Antibody variants against the chemotaxis protein CheW

The target was the chemotaxis protein CheW from Brachyspira.

Target sequence: MLDNQKINASEIAQIGGVGIGAEENASTEPSQQFLVFKIDNEEYALDVLSIEGIVGVTTITPVPGSPKYMRGLINLRGNILHIVDIRMRFGLERRDDRSIENDVIIVISTSNRRFGILADMVSDVITVYESQMTATPIANVSGLQISNVIRLENKIIMVLPIEDIVKSNDAISKAIV

Starting antibody Fv, numbered sequentially along each chain: VH: QVQLQESGPGLVKPSETLSLTCTVSGFPVRLYLLHWVRQAPGKGLEWLGVILGELYRHYNTPFTSRLTISVDTSKNQFSLKLSSVTAADTAVYYCARHGESSLLHWGQGTLVTVSS VL: EIVLTQSPDFQSVTPKEKVTITCRASQSVGNNLHWYQQKPDQSPKLLIKHATQSMSGIPSRFSGSGSGTDFTLTINSLEAEDAATYYCQQNNILPLTFGQGTKLEIK

This is the structural model for those sequences.
Amino acid sequence: MLDNQKINASEIAQIGGVGIGAEENASTEPSQQFLVFKIDNEEYALDVLSIEGIVGVTTITPVPGSPKYMRGLINLRGNILHIVDIRMRFGLERRDDRSIENDVIIVISTSNRRFGILADMVSDVITVYESQMTATPIANVSGLQISNVIRLENKIIMVLPIEDIVKSNDAISKAIV
Amino acid sequence: QVQLQESGPGLVKPSETLSLTCTVSGFPVRLYLLHWVRQAPGKGLEWLGVILGELYRHYNTPFTSRLTISVDTSKNQFSLKLSSVTAADTAVYYCARHGESSLLHWGQGTLVTVSS
Amino acid sequence: EIVLTQSPDFQSVTPKEKVTITCRASQSVGNNLHWYQQKPDQSPKLLIKHATQSMSGIPSRFSGSGSGTDFTLTINSLEAEDAATYYCQQNNILPLTFGQGTKLEIK
């Protein structure tokens, strides 16, 4: 599914073609690569180097006593992976299992955790220059502060603060290693 | 369970194209970040590039004009082509899968010699 | 790109002694600095991720420290099997870069 249309757009952007804002600033301006994905029609980004892979949703087994934003566990080819539901982390309602069957799981690693993030779809991988980034507190949603945004010609994309998604004091969070 | 194995010619003539294939098992090739790394004899490790299915590619700057990394989903393989090779391209070539924020799973490596 | 400079390039050491290998980055990499061991004719093996976190199955004599630009790998009682080349590697930004390596030999 996600390999058909979105990948073609990303391949064009990855080749470093004409039309990328590389000439807006210095020719040697630092840049990073971000995966862009959607949750409820909103786009978010995270550092592509934090990604292990992108997999389809499989049966998610709930864990009794876990925080609401911990949707459950999956068996990823013999390895157990905790799944974070970003909607629930933002205090939104849980989508039922049938409505997410066509969603994706982004497998990520932070400095202390390895887990999956449930996302509606992956849109693109973009190159973002330092001048396009703003490190300003924008919002605090259920204790999760979004403090980095990517400014594009006609929109702003929020950078997901992956180091803070799993709360440090949750008992279950210590099992996500 | 996760395994990667490089294959290809051990000898390549100068000015020709070096072509290598990494066959992977235990995971689908298109769904994970995959890297090529090389090591000239007696030298350190040099990162060449990364691929994520058909979504994303990034090549190390010295190689952008000569390097192509691609994926073949039907064979569960990804490949490297390096054009216009010289003796400086003689190295052991490794494929690797990203994991734990680093290069966690490595192939065994294959020596490619560029010589007349 | 970020240059990683290791020290020393080579060291011959006696078993049971402590070994310290340093890695200096040309600009901050936060904790996105990792250590690999490569034995002769083998592929590299990840020892320490994120500067300080030992991988599963790595002997407790290996430890890592540091953040930002200055990092250290310590082997606290060298074993004969630790004879290898050690690399630091950063993945804070692309391109991924490695230190030049530190070769340890056992007397």

All structures and binding effects described here were computed, not measured in a laboratory.

The first design carried heavy-chain Y56F, and its predicted hold on the target was tighter than that of the starting antibody. Both rings packed against target Q33, V48 and V125 from CDR-H2, although heavy-chain L31 lost its contact with target V55. Phenylalanine lacks only the hydroxyl, which suggests that this partly nonpolar patch preferred a plain ring. This design became the reference, the best so far and the base for further mutations.

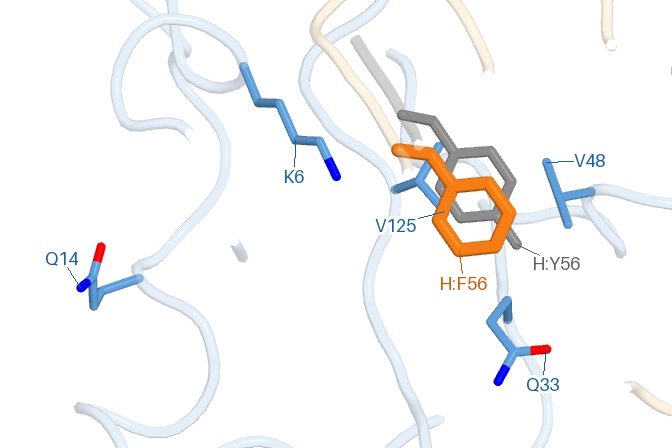
Heavy-chain Y56F, with the old side chain in gray, the new one in orange, and target residues including Q33, V48 and V125 in blue. These views use one predicted model apiece and draw its polar contacts as dashes; only those that persist from model to model count as bonds in the text.

Predicted binding by the design combining heavy-chain L52Y with light-chain L94I trailed far behind that of the reference. Heavy-chain L52 in CDR-H2 had grazed target V48 and I54, while light-chain L94 in CDR-L3 had rested against target Q33 and L49. The new complex could not be modelled reliably, so neither the larger ring nor the altered branching could be singled out.

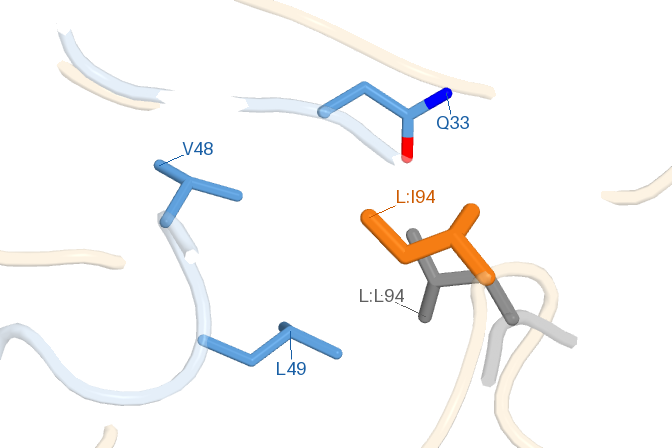
Light-chain L94I with target Q33, V48 and L49.

Once the antibody acquired heavy-chain L31F/L55D, the complex was predicted to be much less stable. Heavy-chain L31 in CDR-H1 had packed against target I54 and shared a backbone hydrogen bond with it. Heavy-chain L55 in CDR-H2 had lightly touched target I54, V122, D124 and V125. An aspartate there might have been repelled by target D124, but with two mutations and no dependable structure, this remained a guess.

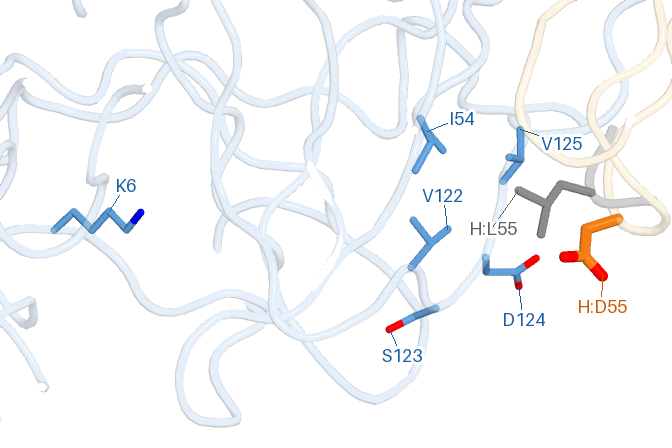
Heavy-chain L55D with target I54, V122, D124 and V125.

As a result of light-chain H50L, predicted affinity fell sharply. This CDR-L2 position lay against target S111 before and after, and the losses appeared in CDR-H3: heavy-chain R97 gave up its salt bridge to target E52, and heavy-chain S101 its hydrogen bond to the backbone of target S109. The histidine may have helped position that loop, a reminder to look beyond the mutated residue.

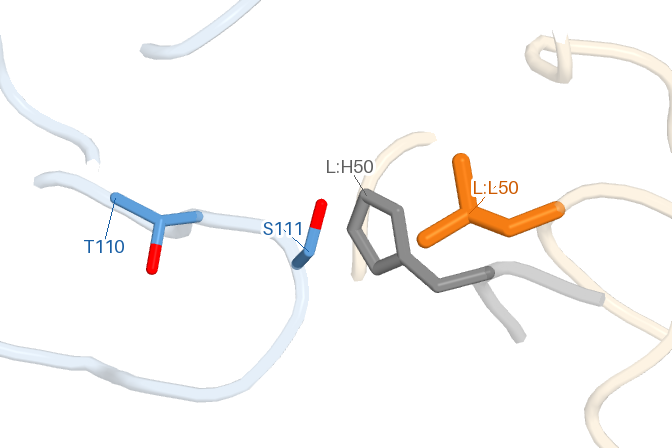
Light-chain H50L with target T110 and S111.

For heavy-chain L55Y/H98S, the computed verdict was strongly detrimental. The tyrosine packed against target I54 and V122 more fully than leucine had. In CDR-H3, however, serine lost the histidine's hydrogen bond to the backbone of target L49 and only brushed target E52. The antibody shifted, and heavy-chain L33 came away from target I51. The local gain in packing apparently could not offset these losses.

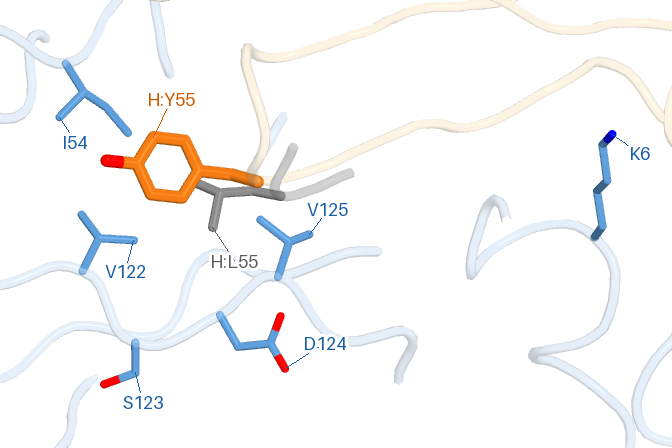
Heavy-chain L55Y with target I54 and V122 through V125.

With heavy-chain L55I/H98Y in place, the target was predicted to be engaged less well than by the reference. Isoleucine, like leucine, made only glancing contacts with target I54, V122 and V125, and it no longer reached target D124. Tyrosine kept the hydrogen bond to the backbone of target L49, and heavy-chain L31 regained target V55. These contacts did not explain the decline, and the reference still carried only heavy-chain Y56F.

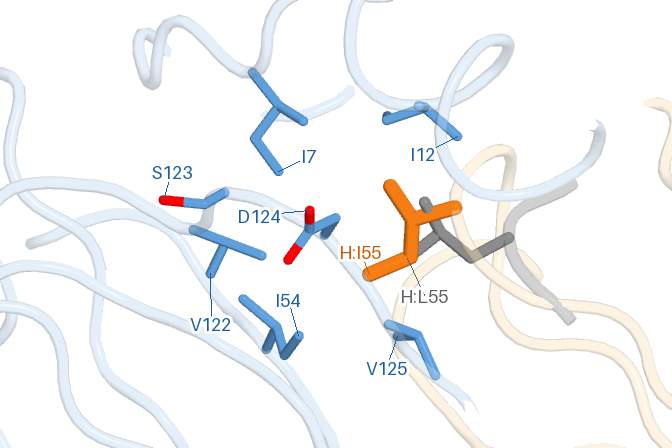
Heavy-chain L55I with target I54, V122, D124 and V125.

The next mutation was heavy-chain L31D, and it tightened the predicted hold on the target. Aspartate gave up leucine's packing against target I54 but kept the hydrogen bond between the two backbones, which requires no particular side chain. A small charged residue may have suited the surroundings better, although no new contact accounted for the gain. The mutation joined heavy-chain Y56F in the reference.

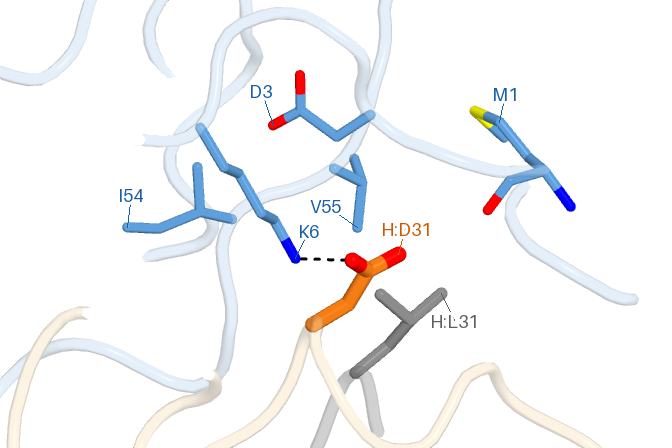
Heavy-chain L31D with target K6, I54 and V55.

Predicted binding by the heavy-chain P28I/E54W design resembled that of the reference. In CDR-H1, proline had packed against target R77, which isoleucine scarcely reached. In CDR-H2, neither glutamate nor tryptophan made a lasting contact with the target. The added hydrophobic surface seemed to find no partner, and neither mutation was kept.

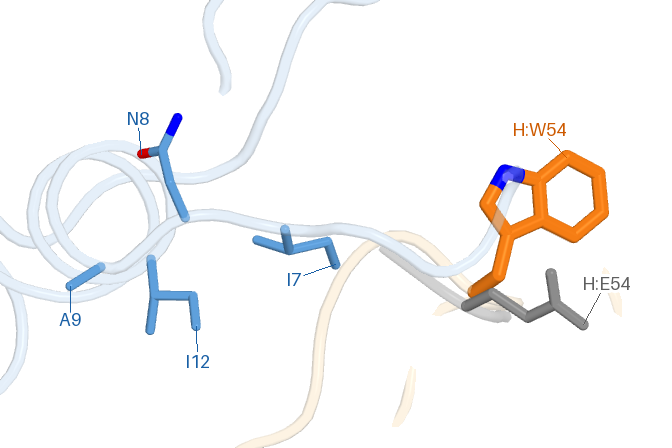
Heavy-chain E54W with target I7, N8, A9 and I12.

When the antibody acquired light-chain L94N, the complex was expected to be far less stable. Leucine had packed against target L49, and with asparagine the antibody could not be placed with confidence. The two side chains are similar in size, so the likely cause was the replacement of a hydrophobic contact by a polar amide, which is costly to take out of water.

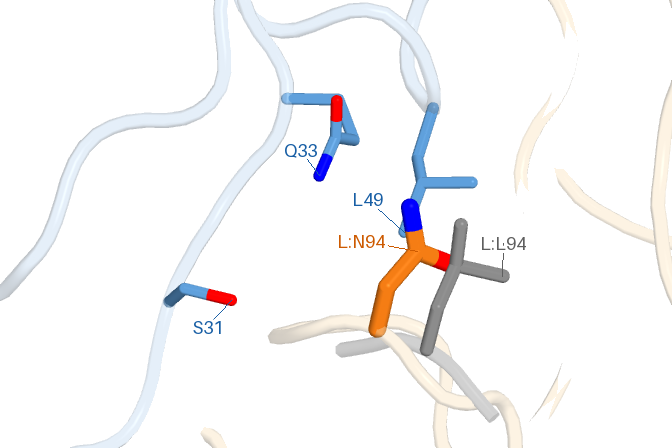
Light-chain L94N with target S31, Q33 and L49.

Following heavy-chain E54Y, predicted affinity held about level. Tyrosine, like glutamate and tryptophan before it, found no persistent partner on the target. That such different residues were tolerated suggested that this side chain contributed little to the interface. The reference kept its glutamate.

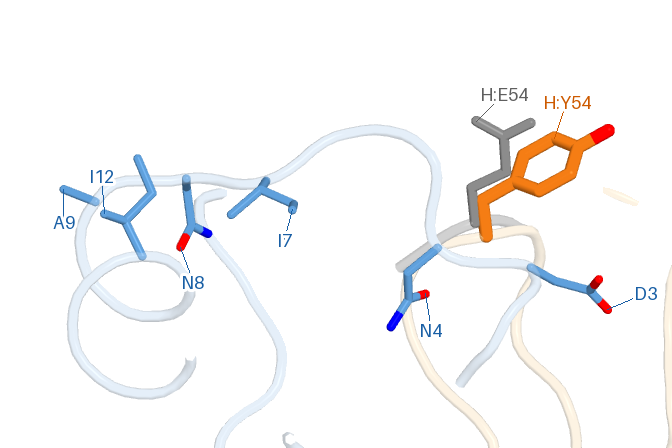
Heavy-chain E54Y with target I7, N8, A9 and I12.

Light-chain L94M was assessed next, and the computed verdict was inconsequential. Methionine lay against target L49 just as leucine had. Set beside the asparagine result, this suggested that the position needed a nonpolar side chain able to fit against the target's leucine. Methionine offered no clear advantage and was not carried forward.

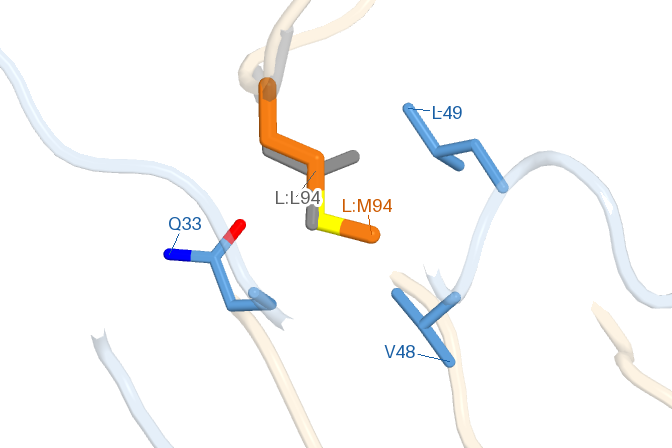
Light-chain L94M with target Q33, V48 and L49.

With heavy-chain E100Q in place, the modelled antibody engaged the target about as well as the reference did. This CDR-H3 glutamate had skimmed target E52, S109 and V177, and glutamine still skimmed the first two. Removing a negative charge near target E52 might have seemed helpful, but the contact was perhaps too faint to matter. The reference was unchanged.

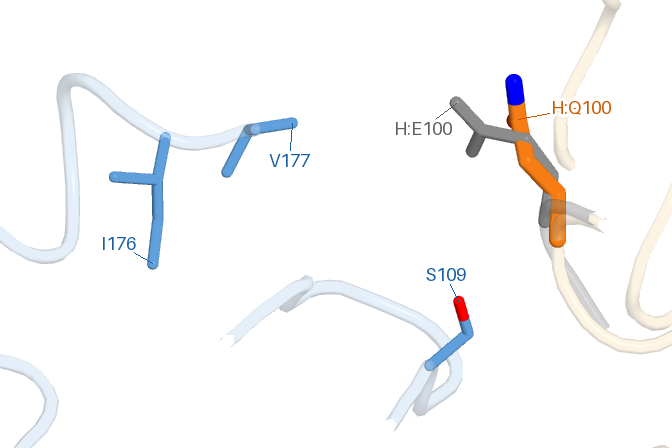
Heavy-chain E100Q with target S109, I176 and V177.

Another design combined heavy-chain D31L/E100Q, and its predicted hold was much looser. Leucine kept the backbone bond to target I54 and packed against it again, while glutamine now lay against target A175. Elsewhere, heavy-chain Y32 lost target V55, and heavy-chain L33 lost its backbone hydrogen bond with target E52. Since the glutamine alone had made little difference, undoing the favorable aspartate was the likelier cause, though the two mutations may have acted together.

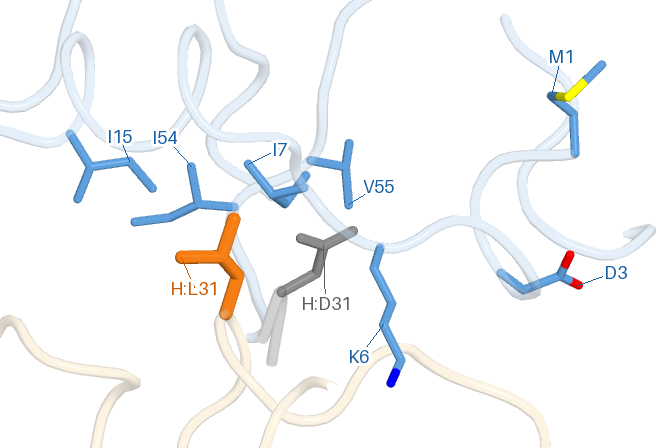
Heavy-chain D31L with target K6, I54 and V55.

Computed binding by the heavy-chain H58Y design was close to that of the reference. Histidine at this CDR-H2 position had only grazed target Q33, whereas tyrosine packed against target G16, G17 and Q33. The antibody moved on the target, and light-chain L94 also gained contact with target Q33. More contact did not mean better predicted binding, and the mutation was set aside.

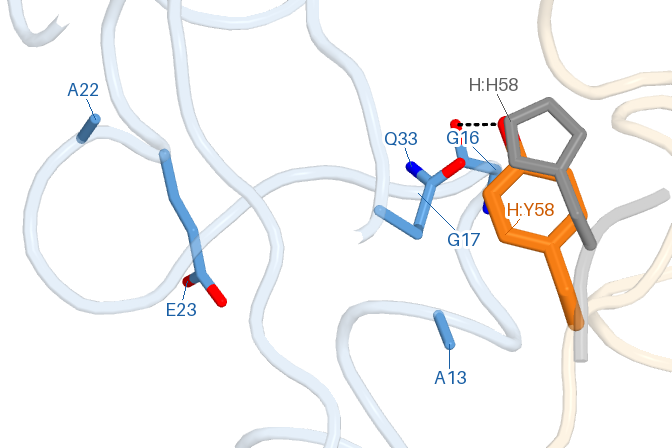
Heavy-chain H58Y with target G16, G17 and Q33.

After the antibody acquired heavy-chain R30Y, the complex was predicted to be about as stable as before. Neither residue at this CDR-H1 position held a steady contact with the target. This probably explained why losing the charge mattered little, even though the binding orientation shifted. The arginine stayed.

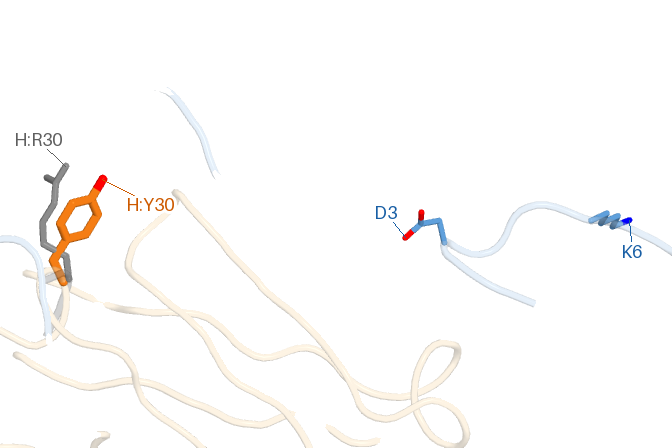
Heavy-chain R30Y with target D3 and K6.

As a result of heavy-chain H98Y/S101N, predicted affinity increased. Tyrosine preserved the hydrogen bond to the backbone of target L49 and added packing against that residue. Asparagine kept serine's bond to the backbone of target S109, packed against it, and also bonded to the backbone of target L49. Its longer amide side chain thus appeared to bridge two segments of the target. The same tyrosine had appeared in a poorer design alongside heavy-chain L55I, and neither CDR-H3 mutation was tested alone, so the credit belonged to the pair. Both entered the reference.

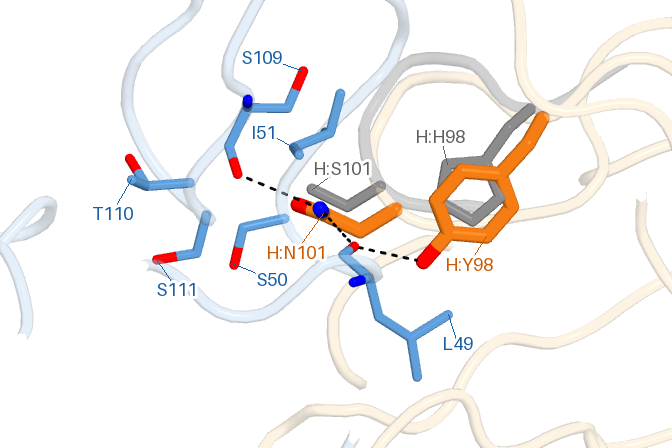
Heavy-chain H98Y/S101N with target L49 through I51 and S109 through S111.

For heavy-chain D31E/Y32G, the computed verdict was little change. Glutamate retained aspartate's backbone bond to target I54 and its packing against target V55, and added a salt bridge to target R77. Glycine gave up the tyrosine's packing against target E52, G53 and V55, only brushing the first two, and heavy-chain L33 lost its backbone bond to target E52. The gain and losses may have cancelled, and neither mutation was kept.

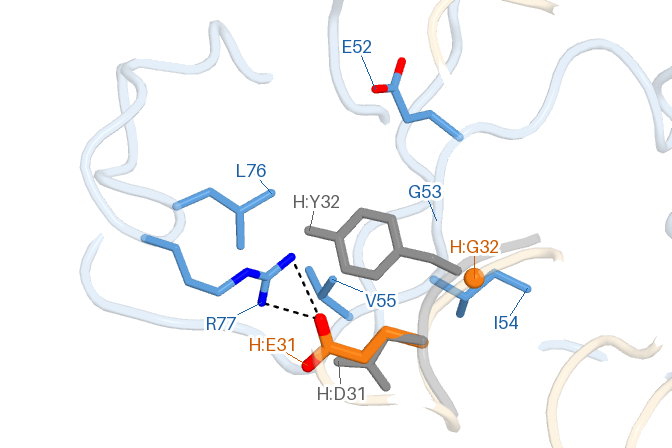
Heavy-chain D31E/Y32G with target E52 through V55 and R77.

The best design overall carried heavy-chain L31D/Y56F/H98Y/S101N and an unchanged light chain. It was predicted to bind far better than the starting antibody, and its interface was modelled with confidence.

Final sequence: VH: QVQLQESGPGLVKPSETLSLTCTVSGFPVRDYLLHWVRQAPGKGLEWLGVILGELFRHYNTPFTSRLTISVDTSKNQFSLKLSSVTAADTAVYYCARYGENSLLHWGQGTLVTVSS VL: EIVLTQSPDFQSVTPKEKVTITCRASQSVGNNLHWYQQKPDQSPKLLIKHATQSMSGIPSRFSGSGSGTDFTLTINSLEAEDAATYYCQQNNILPLTFGQGTKLEIK

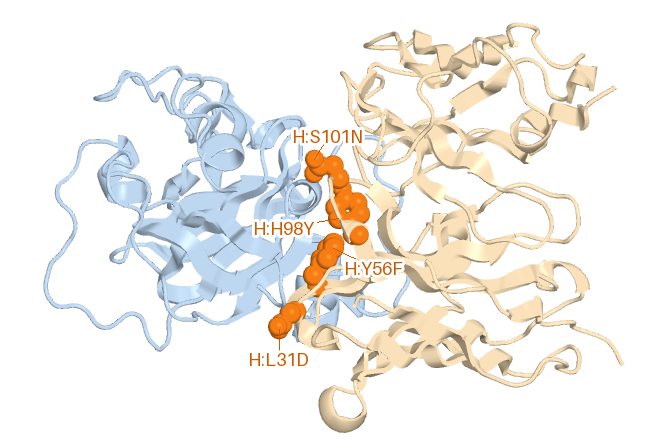
The whole final complex, with the target in pale blue, the antibody in pale orange, and the side chains that differ from the start as orange spheres.

Taken together, the predictions favored a binder that hydrogen-bonded to the target's backbone and packed nonpolar side chains alongside. Along the target strand from I51 to V55, heavy-chain D31 and L33 supplied backbone bonds, heavy-chain Y32 and L33 supplied packing, and heavy-chain R97 paired with target E52. Aspartate was preferred to leucine at heavy-chain position 31. In CDR-H3, the favored combination was an aromatic hydrogen-bonding residue at heavy-chain 98 and an amide at heavy-chain 101, linking target L49 and S109.

Around these bonds, the predictions favored phenylalanine over tyrosine at heavy-chain 56, against target Q33, V48 and V125. They also favored leucine or methionine at light-chain 94, against target L49, and histidine at light-chain 50, beside target S111, whose backbone was bonded by light-chain Q53. They argued against asparagine at light-chain 94 and leucine at light-chain 50. Every design that replaced heavy-chain L52 or L55 also fared worse, though always with a second mutation, so keeping those leucines was the cautious choice. New aromatic rings at heavy-chain 30, 54 or 58 brought no clear predicted benefit.